The target is the uncharacterized 12.7 kDa protein in the lys 3' region of Haemophilus phage HP1.

Target sequence: MEKLYLDLLITGEDITLDSGNQPLICDNRISIAQDIKHAILESGLATQLIAERSRILRRDIILQMVLLVEEDVRLIPGTVSISEERLGQLFITAETYEFGRLDELELRLNE

Starting antibody Fv, numbered sequentially along each chain: VH: QVQLQQSGPRLVRPSQTLSLTCAISGDSVSNSSSRWSWIRQSPSRGLEWLGRTLLVTLPLNDYAVSVKSRITVNPDTSRNQFTLQLNSVTPEDTALYYCARLYRERGKPPSGYLDYWGQGTLVTVSS VL: QSALTQPASVSGSPGQSITISCTGTSSDGGRLYAVNWYQQHPDKAPKVLLYEDSKRPSGVSSRFSGSKSGNTASLTISGLQAEDQADYHCSSLEKFARVVFGGGTKLTVL

Predicted starting complex, target first:
């Protein structure tokens, strides 16, 4: 209930303005996406990635990020993908059991 | 067959660091399918999961909120063991401490069950 | 504070069936994912009894069965025996795979 109100307050422009099911689904997807970002940032893997210059070792750190995110029970195993389009810019996708595919999540590390 | 053997002191003074060790046989602390956990048990709180390793080469541990600021769980590949360090202990940290393994099959959702447990170490925190 | 609620105690006579409940909250943070059950005899470590709601490890009697409906999981012990007298703990995962335990249930066999 409080999450639905917060979702409407925060994302009023981005939501489809229809049934109550859509705001609840959006709130849960946003919450999961925020938890994924938080997990990566708290892990220290983000810090290691921005300090690493080797392409091979950067790829290994990104794979460790995938393994970390796949620990989330709400995500379908094997659907987590993390790509680095340019240094410090990560894009994350995943599918959830209950709320569908997450919108592509951007994580910027060099700010 | 996996066996977990615990060691460490049974009496710790307040404000000191509680250190426990769990030695592993029948598995490797670096096995990517295994997660290594610490749990404690007291009459007032029951079983309380404290945290686990996630990646052996990095200290990427999920810790319980109640201890997150004071706890570290570290693997030791050379001795095939892992340790618990709990800083700044108080009498509220008096408990029976267990180590345990959480096995995760790749490609499956995590079930979160602890299939092997150490024998337990009763730790008393008092002056 | 536990996110899983168990009765503090239950009792039964030999040969009876008893059920122990494990209830999560109804919110998203209380969603009951895979539930595991542990049996703990005095002065011993817990031993897994059931995992993934109802699956039994090799060597666990079929007298132990589990189910889950909504936010409530149940452990049923049929044909109660004296050696079943123990503490029983449920556990589940929270959203980022953190393990939570119920408060535990002391089973007394009369």
């Amino acid at each position: 209930m409080e999450k639905l109100y917060l979702d409407l307050l925060i994302t009023g422009e981005d939501i489809t303005l229809d049934s109550g099911n859509q705001p609840l689904i959006c709130d849960n997807r946003i919450s999961i996406a925020q938890d994924i970002k938080h997990a990566i940032l708290e892990s220290g893997l983000a810090t290691q990635l921005i300090a690493e210059r080797s392409r091979i070792l950067r790829r290994d750190i990104i794979l460790q990020m995938v393994l970390l995110v796949e620990e989330d029970v709400r995500l379908i195993p094997g659907t987590v993908s993390i790509s680095e389009e340019r240094l410090g810019q990560l894009f994350i996708t995943a599918e959830t059991y209950e709320f569908g595919r997450l919108d592509e999540l951007e994580l910027r590390l060099n700010e | 067959q996996v066996q977990l053997q615990q060691s460490g002191p049974r009496l710790v003074r307040p404000s000191q660091t509680l250190s426990l060790t769990c030695a592993i046989s029948g598995d490797s602390v670096s096995n990517s399918s295994s997660r290594w956990s610490w749990i404690r048990q007291s009459p007032s709180r029951g079983l309380e999961w404290l945290g686990r390793t996630l990646l052996v080469t990095l200290p990427l541990n999920d810790y319980a909120v109640s201890v997150k600021s004071r706890i570290t769980v570290n693997p030791d590949t050379s001795r095939n063991q892992f340790t618990l360090q709990l800083n700044s202990v108080t009498p509220e940290d008096t408990a029976l401490y267990y180590c345990a393994r959480l096995y995760r099959e790749r490609g499956k959702p995590p079930s979160g069950y602890l299939d092997y447990w150490g024998q337990g170490t009763l730790v008393t925190v008092s002056s | 504070q536990s996110a899983l609620t168990q009765p503090a105690s239950v009792s039964g006579s030999p040969g009876q069936s008893i059920t122990i409940s494990c209830t999560g909250t109804s919110s998203d943070g209380g969603r009951l994912y895979a539930v595991n059950w542990y049996q703990q005899h005095p002065d011993k470590a817990p031993k897994v009894l059931l995992y993934e709601d109802s699956k039994r490890p090799s060597g666990v009697s079929s007298r132990f069965s589990g189910s889950k409906s909504g936010n409530t999981a149940s452990l049923t012990i049929s044909g109660l025996q004296a050696e079943d007298q123990a503490d029983y703990h449920c556990s589940s995962l929270e959203k980022f795979a953190r393990v939570v335990f119920g408060g535990g249930t002391k089973l007394t066999v009369l």

All structures and binding effects described here, however plausible, are computed rather than measured.

## Trial 1

Does binding survive mutating heavy leucine 54 to phenylalanine, heavy leucine 58 to glycine and light glutamate 94 to asparagine? Yes, and it is predicted to improve greatly, making this the current lead.

Heavy Leu58 lay against the target's Gln48 and Gln64; glycine instead hydrogen-bonds to Gln64 through its backbone. The pose shifts and heavy Val56 and Thr57 join the interface, perhaps because CDR-H2 can settle closer. Heavy Phe54 keeps target Glu71 but loses Leu68, while light position 94 stays peripheral. No single mutation can take the credit.

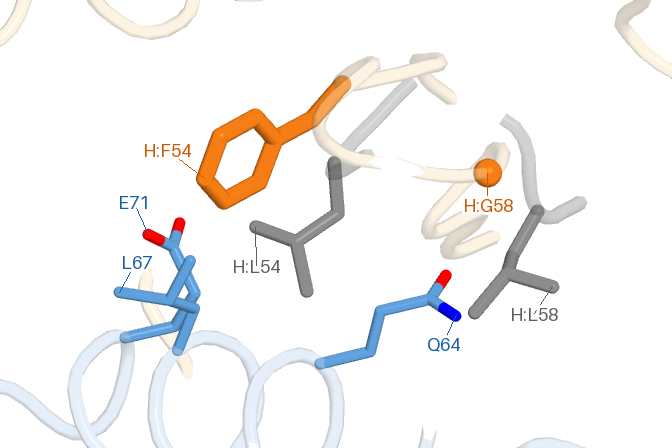
Heavy leucine 58 to glycine and leucine 54 to phenylalanine near target Gln64, Leu67 and Glu71, with the old binder overlaid on the new pose (old side chains gray, new orange, target blue). Here and below, any dashes link polar atoms that lie close in one sampled model; the description keeps to bonds found in a majority of the models.

## Trial 2

What does mutating heavy arginine 35 to asparagine and light glycine 29 to tyrosine do to binding? It sharply weakens predicted binding.

Heavy Arg35 formed a salt bridge with target Glu71, whereas light Gly29 had no stable contact. Losing that charge pair is a plausible cause, but the variant has no reliable pose to inspect.

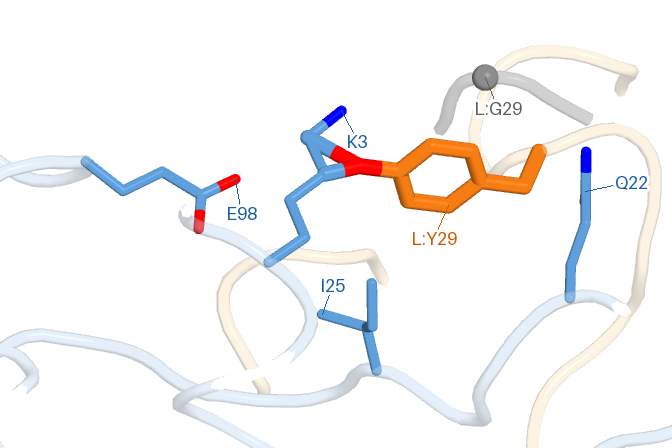
Light glycine 29 to tyrosine with target Lys3, Gln22, Ile25 and Glu98, the old binder overlaid on the new pose.

## Trial 3

For tighter binding, is it worth mutating heavy leucine 60 to asparagine and light asparagine 94 to phenylalanine? Probably not; predicted binding looks unchanged.

Heavy position 60 trades packing against target Leu45 and Gln64 for hydrogen bonds to Gln64, apparently an even exchange. Light Phe94 finds no lasting partner.

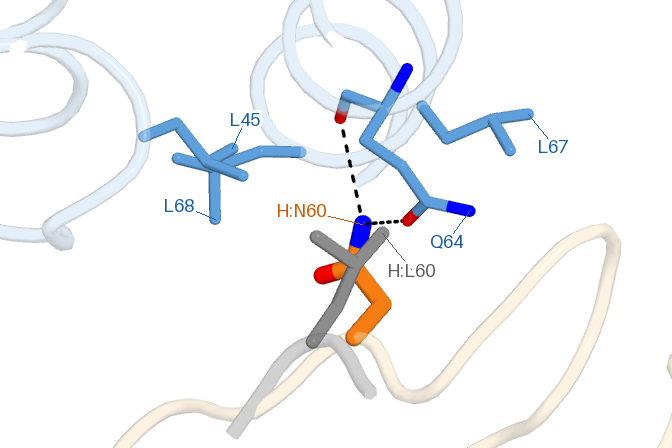
Heavy leucine 60 to asparagine beside target Leu45, Gln64, Leu67 and Leu68.

## Trial 4

If we mutate heavy threonine 57 to serine and light alanine 97 to serine, should we expect improvement? Yes, a slight one is predicted, and this becomes the current lead.

Heavy Ser57 keeps threonine's hydrogen bond to target Gln64 and replaces packing against Asp60 with another. In CDR-L3, light Ser97 still rests on target Glu71 and now bonds to its backbone. Either hydroxyl could explain the gain.

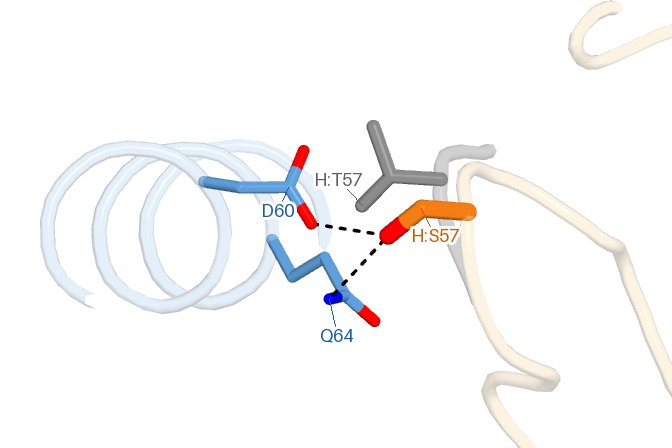
Heavy threonine 57 to serine beside target Asp60 and Gln64.

## Trial 5

Does binding survive mutating heavy serine 30 to threonine and light alanine 34 to serine? Yes, it is predicted to remain intact but no better, so the current lead stays.

These positions, in CDR-H1 and CDR-L1, make no persistent target contact before or after.

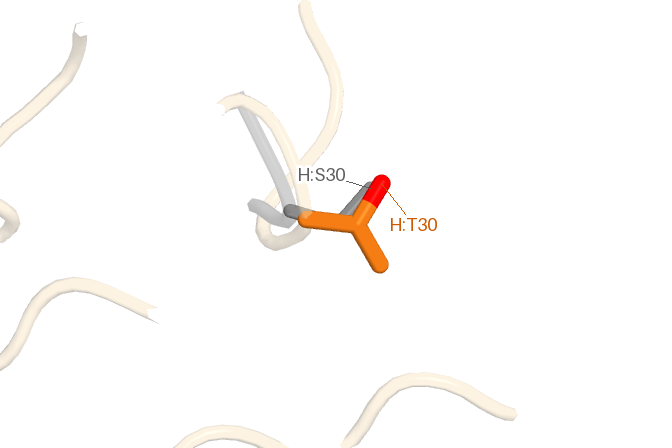
Heavy serine 30 to threonine, with no target residue close enough to draw.

## Trial 6

What does mutating heavy serine 33 to aspartate and light alanine 34 to serine do to binding? Nothing notable; modelled binding holds steady, and the pair is not kept.

Neither position engages the target in either form, so the new charge in CDR-H1 has no partner there.

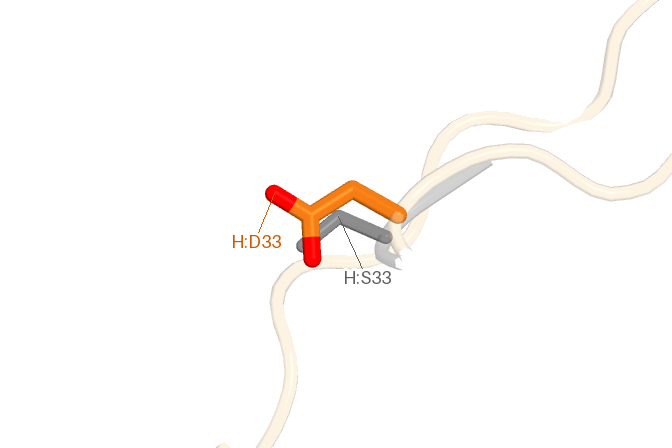
Heavy serine 33 to aspartate, with no target residue in range.

## Trial 7

Is a variant taking heavy serine 57 to arginine, heavy glycine 58 to tyrosine and light asparagine 94 to valine worth synthesizing? Probably not; computed binding is about the same.

Heavy Arg57 replaces serine's hydrogen bonds with a salt bridge to target Asp60, and heavy Tyr58 covers target Leu45, Gln48 and Gln64. Light position 94 still only grazes target Val73. Hydrogen bonds to the backbone of target Glu70 and Val73 disappear, possibly cancelling the gains.

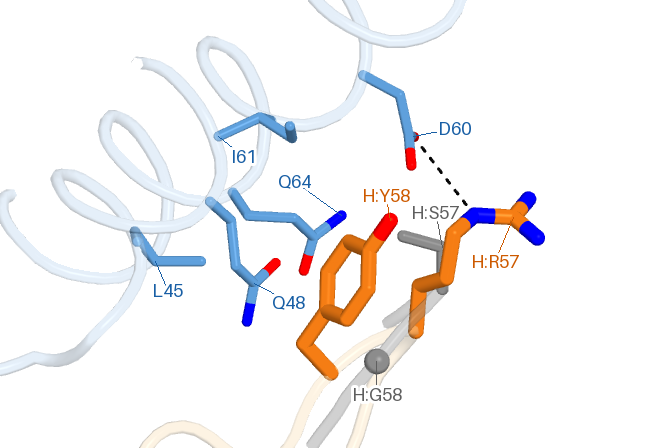
Heavy glycine 58 to tyrosine and serine 57 to arginine near target Leu45, Gln48, Asp60 and Gln64.

## Trial 8

Should we expect improvement from mutating heavy serine 33 to aspartate and heavy tyrosine 113 to arginine? Yes, predicted binding improves slightly, and this becomes the current lead.

The contacts do not explain it: neither position steadily touches the target, and heavy Phe54 and Arg104 lose packing against target Glu71. Heavy Asp33 brought no gain in trial 6, which hints at heavy Arg113 in CDR-H3, though that mutation is not tested alone.

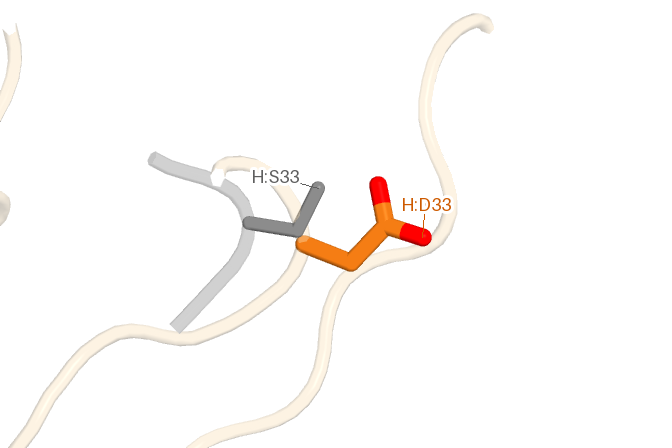
Heavy serine 33 to aspartate, with no target residue near enough to show.

## Trial 9

Does binding survive mutating light tyrosine 33 to leucine and light lysine 95 to glycine? No, it is predicted to weaken severely.

Light Tyr33 rested on target Val73. Light Lys95 paired with target Asp35, bonded to the Val73 backbone and lay along Arg74. Glycine removes the charge and may loosen CDR-L3, but either mutation could be responsible, and no dependable pose emerges.

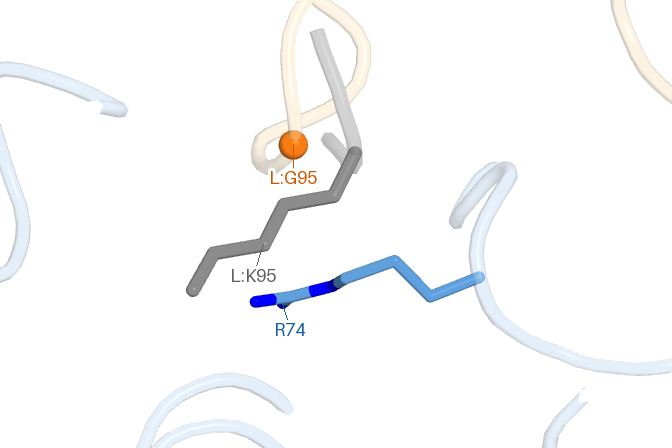
Light lysine 95 to glycine near target Arg74, the old binder overlaid on the new pose.

## Trial 10

What does mutating light asparagine 94 to tyrosine and light lysine 95 to isoleucine do to binding? It weakens predicted binding.

Light Ile95 preserves packing against target Arg74 but loses the Asp35 salt bridge and the Val73 backbone bond. Light Tyr94 remains marginal, suggesting that lysine's polar contacts are what the design misses.

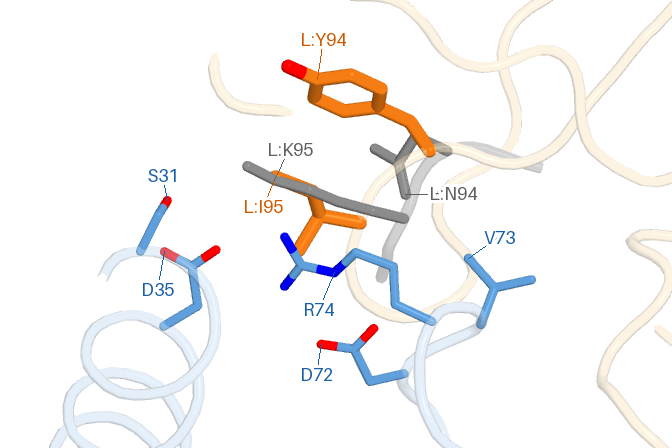
Light lysine 95 to isoleucine and asparagine 94 to tyrosine near target Asp35, Val73 and Arg74.

## Trial 11

For tighter binding, is it worth mutating heavy valine 56 to threonine, heavy glycine 58 to leucine and light arginine 31 to serine? No, the variant is predicted to bind worse.

Heavy Thr56 gains a hydrogen bond to target Gln64 but gives up valine's hydrophobic contact with Leu67, while heavy Leu58 reaches target Gly44 and Gln48. Light Ser31 reduces the salt bridge with target Glu98 to a hydrogen bond, and the bridge to target Asp35 also goes. These losses may outweigh the new contacts.

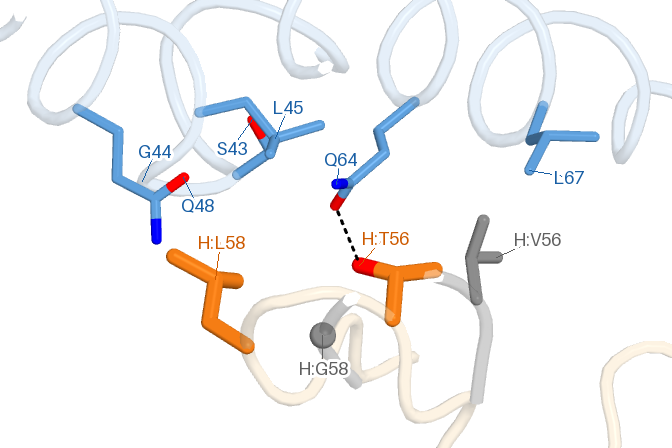
Heavy valine 56 to threonine and glycine 58 to leucine near target Gly44, Gln48, Gln64 and Leu67.

## Trial 12

If we mutate heavy glycine 58 to leucine and light serine 97 to alanine, should the binder improve? No, expect a decline.

Where glycine only brushed target Gln64, heavy Leu58 presses on target Gly44 and Leu45. It may displace its loop, since its neighbours lose target Leu67 and Asp60. Light Ala97 also lacks the hydroxyl that bonded to the target's Glu71 backbone.

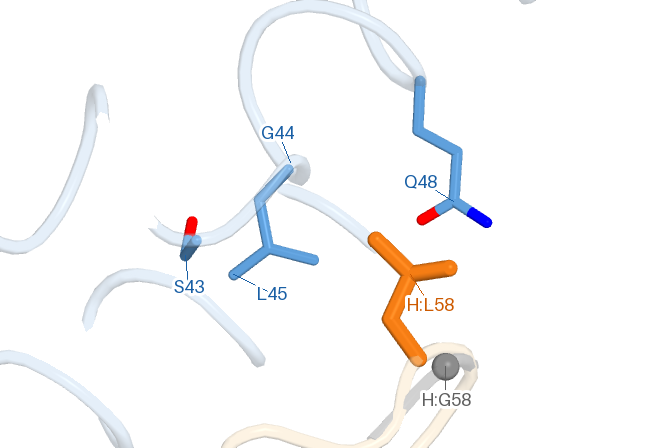
Heavy glycine 58 to leucine near target Gly44, Leu45 and Gln48, the old binder overlaid on the new pose.

## Trial 13

Does binding survive mutating heavy serine 57 to tyrosine and light phenylalanine 96 to histidine? No, modelled binding weakens.

Heavy Tyr57 leans on target Asp60 and Gln64 without serine's hydrogen bonds. Light His96 scarcely reaches target Asp35, where phenylalanine packed, and light Lys95 loses its salt bridge there. Either site could account for the decline.

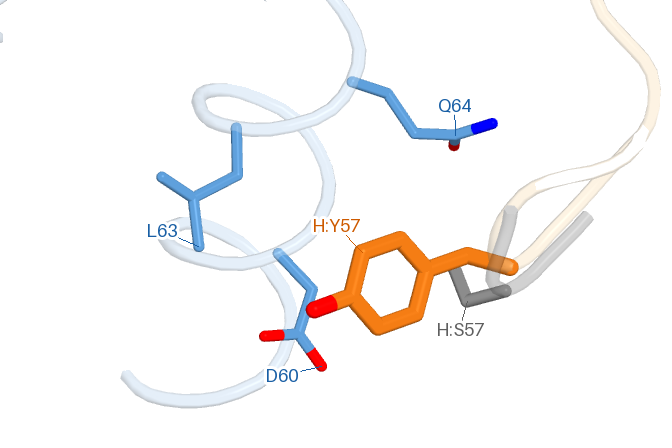
Heavy serine 57 to tyrosine beside target Asp60, Leu63 and Gln64.

## Trial 14

What does mutating heavy serine 57 to leucine and light tyrosine 33 to isoleucine do to binding? It greatly weakens predicted binding.

Heavy Leu57 touches target Asp60, Ile61 and Gln64, but its side chain cannot hydrogen-bond, probably a poor match for this largely polar patch. Light Ile33 keeps contact with target Val73, though losing the aromatic ring may still matter.

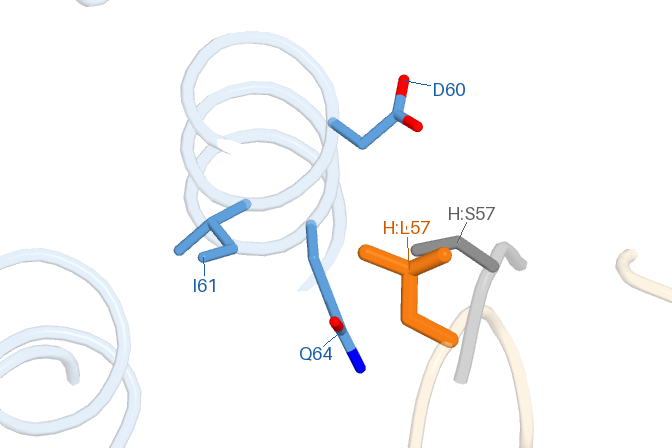
Heavy serine 57 to leucine beside target Asp60, Ile61 and Gln64.

## Trial 15

Is a variant taking heavy phenylalanine 54 to leucine and light serine 97 to alanine worth synthesizing? No, it is expected to bind far worse.

Heavy position 54 moves from target Leu67 to Glu71, and nearby heavy Ser57 loses its hydrogen bonds, so the ring may help position CDR-H2. Light Ala97 again forfeits the bond to the target's Glu71 backbone.

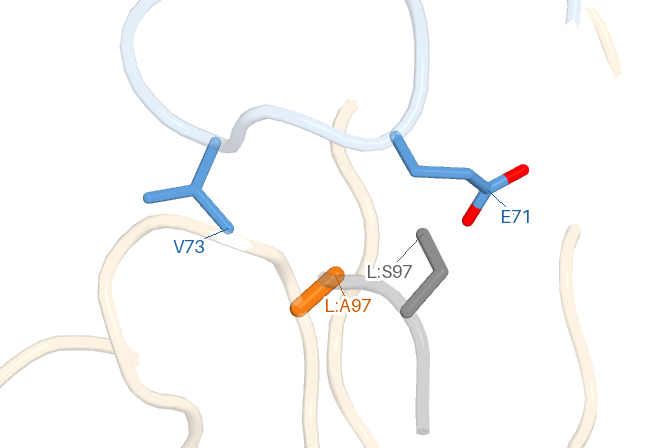
Light serine 97 to alanine beside target Glu71 and Val73.

## Trial 16

Should we expect improvement from mutating heavy proline 109 to methionine and light phenylalanine 96 to tyrosine? No, a steep decline is predicted.

Proline only skimmed target Pro77 and Tyr97, whereas heavy Met109 packs against target Val73 and Tyr97. However, light Tyr96 loses most contact with target Asp35, and light Lys95 loses its bonds to target Asp35 and Val73. That disruption, or a more flexible CDR-H3, may outweigh the added packing.

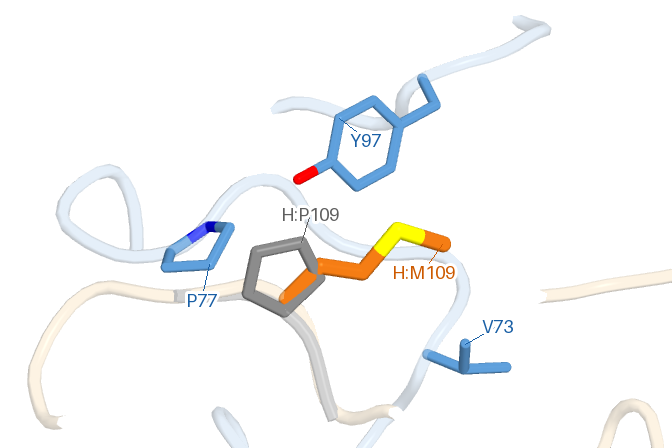
Heavy proline 109 to methionine near target Val73, Pro77 and Tyr97.

## Trial 17

Does binding survive mutating heavy lysine 108 to leucine, light arginine 31 to tyrosine and light lysine 95 to arginine? No, computed binding falls sharply.

Light Tyr31 touches target Glu98 but cannot form arginine's salt bridge. Light Arg95 retains the bridge to target Asp35 yet loses the Val73 backbone bond, and heavy position 108 stays peripheral. The light mutations therefore seem the likelier causes.

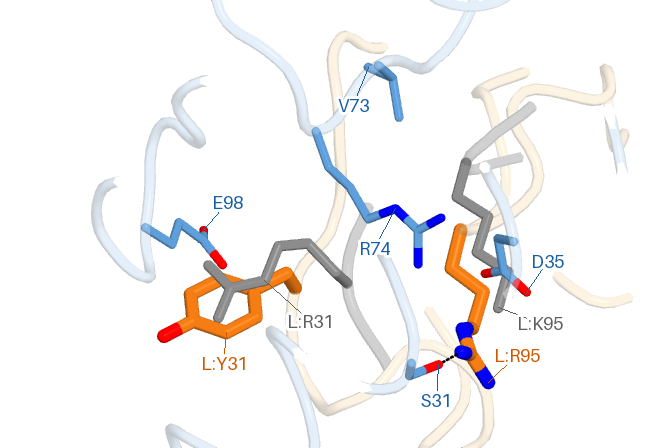
Light lysine 95 to arginine and arginine 31 to tyrosine near target Asp35, Val73, Arg74 and Glu98.

## Trial 18

What does mutating heavy arginine 52 to aspartate and heavy glycine 107 to leucine do to binding? It makes predicted binding far weaker.

Heavy Arg52 formed a salt bridge with target Glu71; aspartate makes no stable contact and would probably be repelled. The binder adopts a different pose, with heavy position 107, formerly grazing target Pro77, now against target Asp35 and His38.

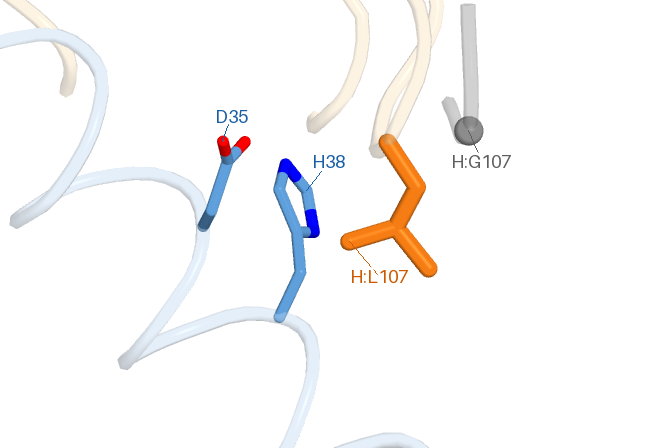
Heavy glycine 107 to leucine near target Asp35 and His38, the old binder overlaid on the new pose.

## What the predictions favor

The best design comes from trial 8 and also carries the mutations of trials 1 and 4. It has a confidently modelled interface and is predicted to bind far better than the start.

Final sequence: VH: QVQLQQSGPRLVRPSQTLSLTCAISGDSVSNSDSRWSWIRQSPSRGLEWLGRTFLVSGPLNDYAVSVKSRITVNPDTSRNQFTLQLNSVTPEDTALYYCARLYRERGKPPSGRLDYWGQGTLVTVSS VL: QSALTQPASVSGSPGQSITISCTGTSSDGGRLYAVNWYQQHPDKAPKVLLYEDSKRPSGVSSRFSGSKSGNTASLTISGLQAEDQADYHCSSLNKFSRVVFGGGTKLTVL

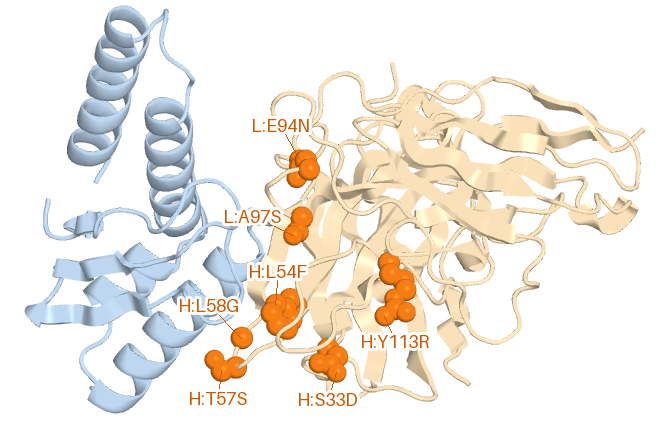
The whole final complex, target pale blue and binder pale orange, with side chains that differ from the start as orange spheres.

Because the mutations come in groups, preferences at single positions are inferences. The predictions favor positive side chains facing the target's acidic residues: heavy Arg35, Arg52 and Arg104 around Glu71, light Arg31 at Glu98, and light Lys95 at Asp35. Every variant that removes one of these charges fares worse.

Along the target helix from Asp60 to Glu71, they favor hydrophobic heavy Phe54 and Val56 against target Leu67, and a hydrogen-bond donor such as serine at heavy 57. Glycine is preferred to leucine at heavy 58, although heavy Arg57 with Tyr58 is tolerated, so size alone is not the rule. On the light chain, they favor Tyr33 and Leu93 against target Val73, Phe96 against target Asp35, and the Ser97 hydroxyl at the target's Glu71 backbone.

They argue against a negative charge facing target Glu71, against leucine or tyrosine at heavy 57, and against disturbing light Lys95 and Phe96. On this target, extra packing generally does not appear to repay the loss of a salt bridge or a well-placed hydrogen bond.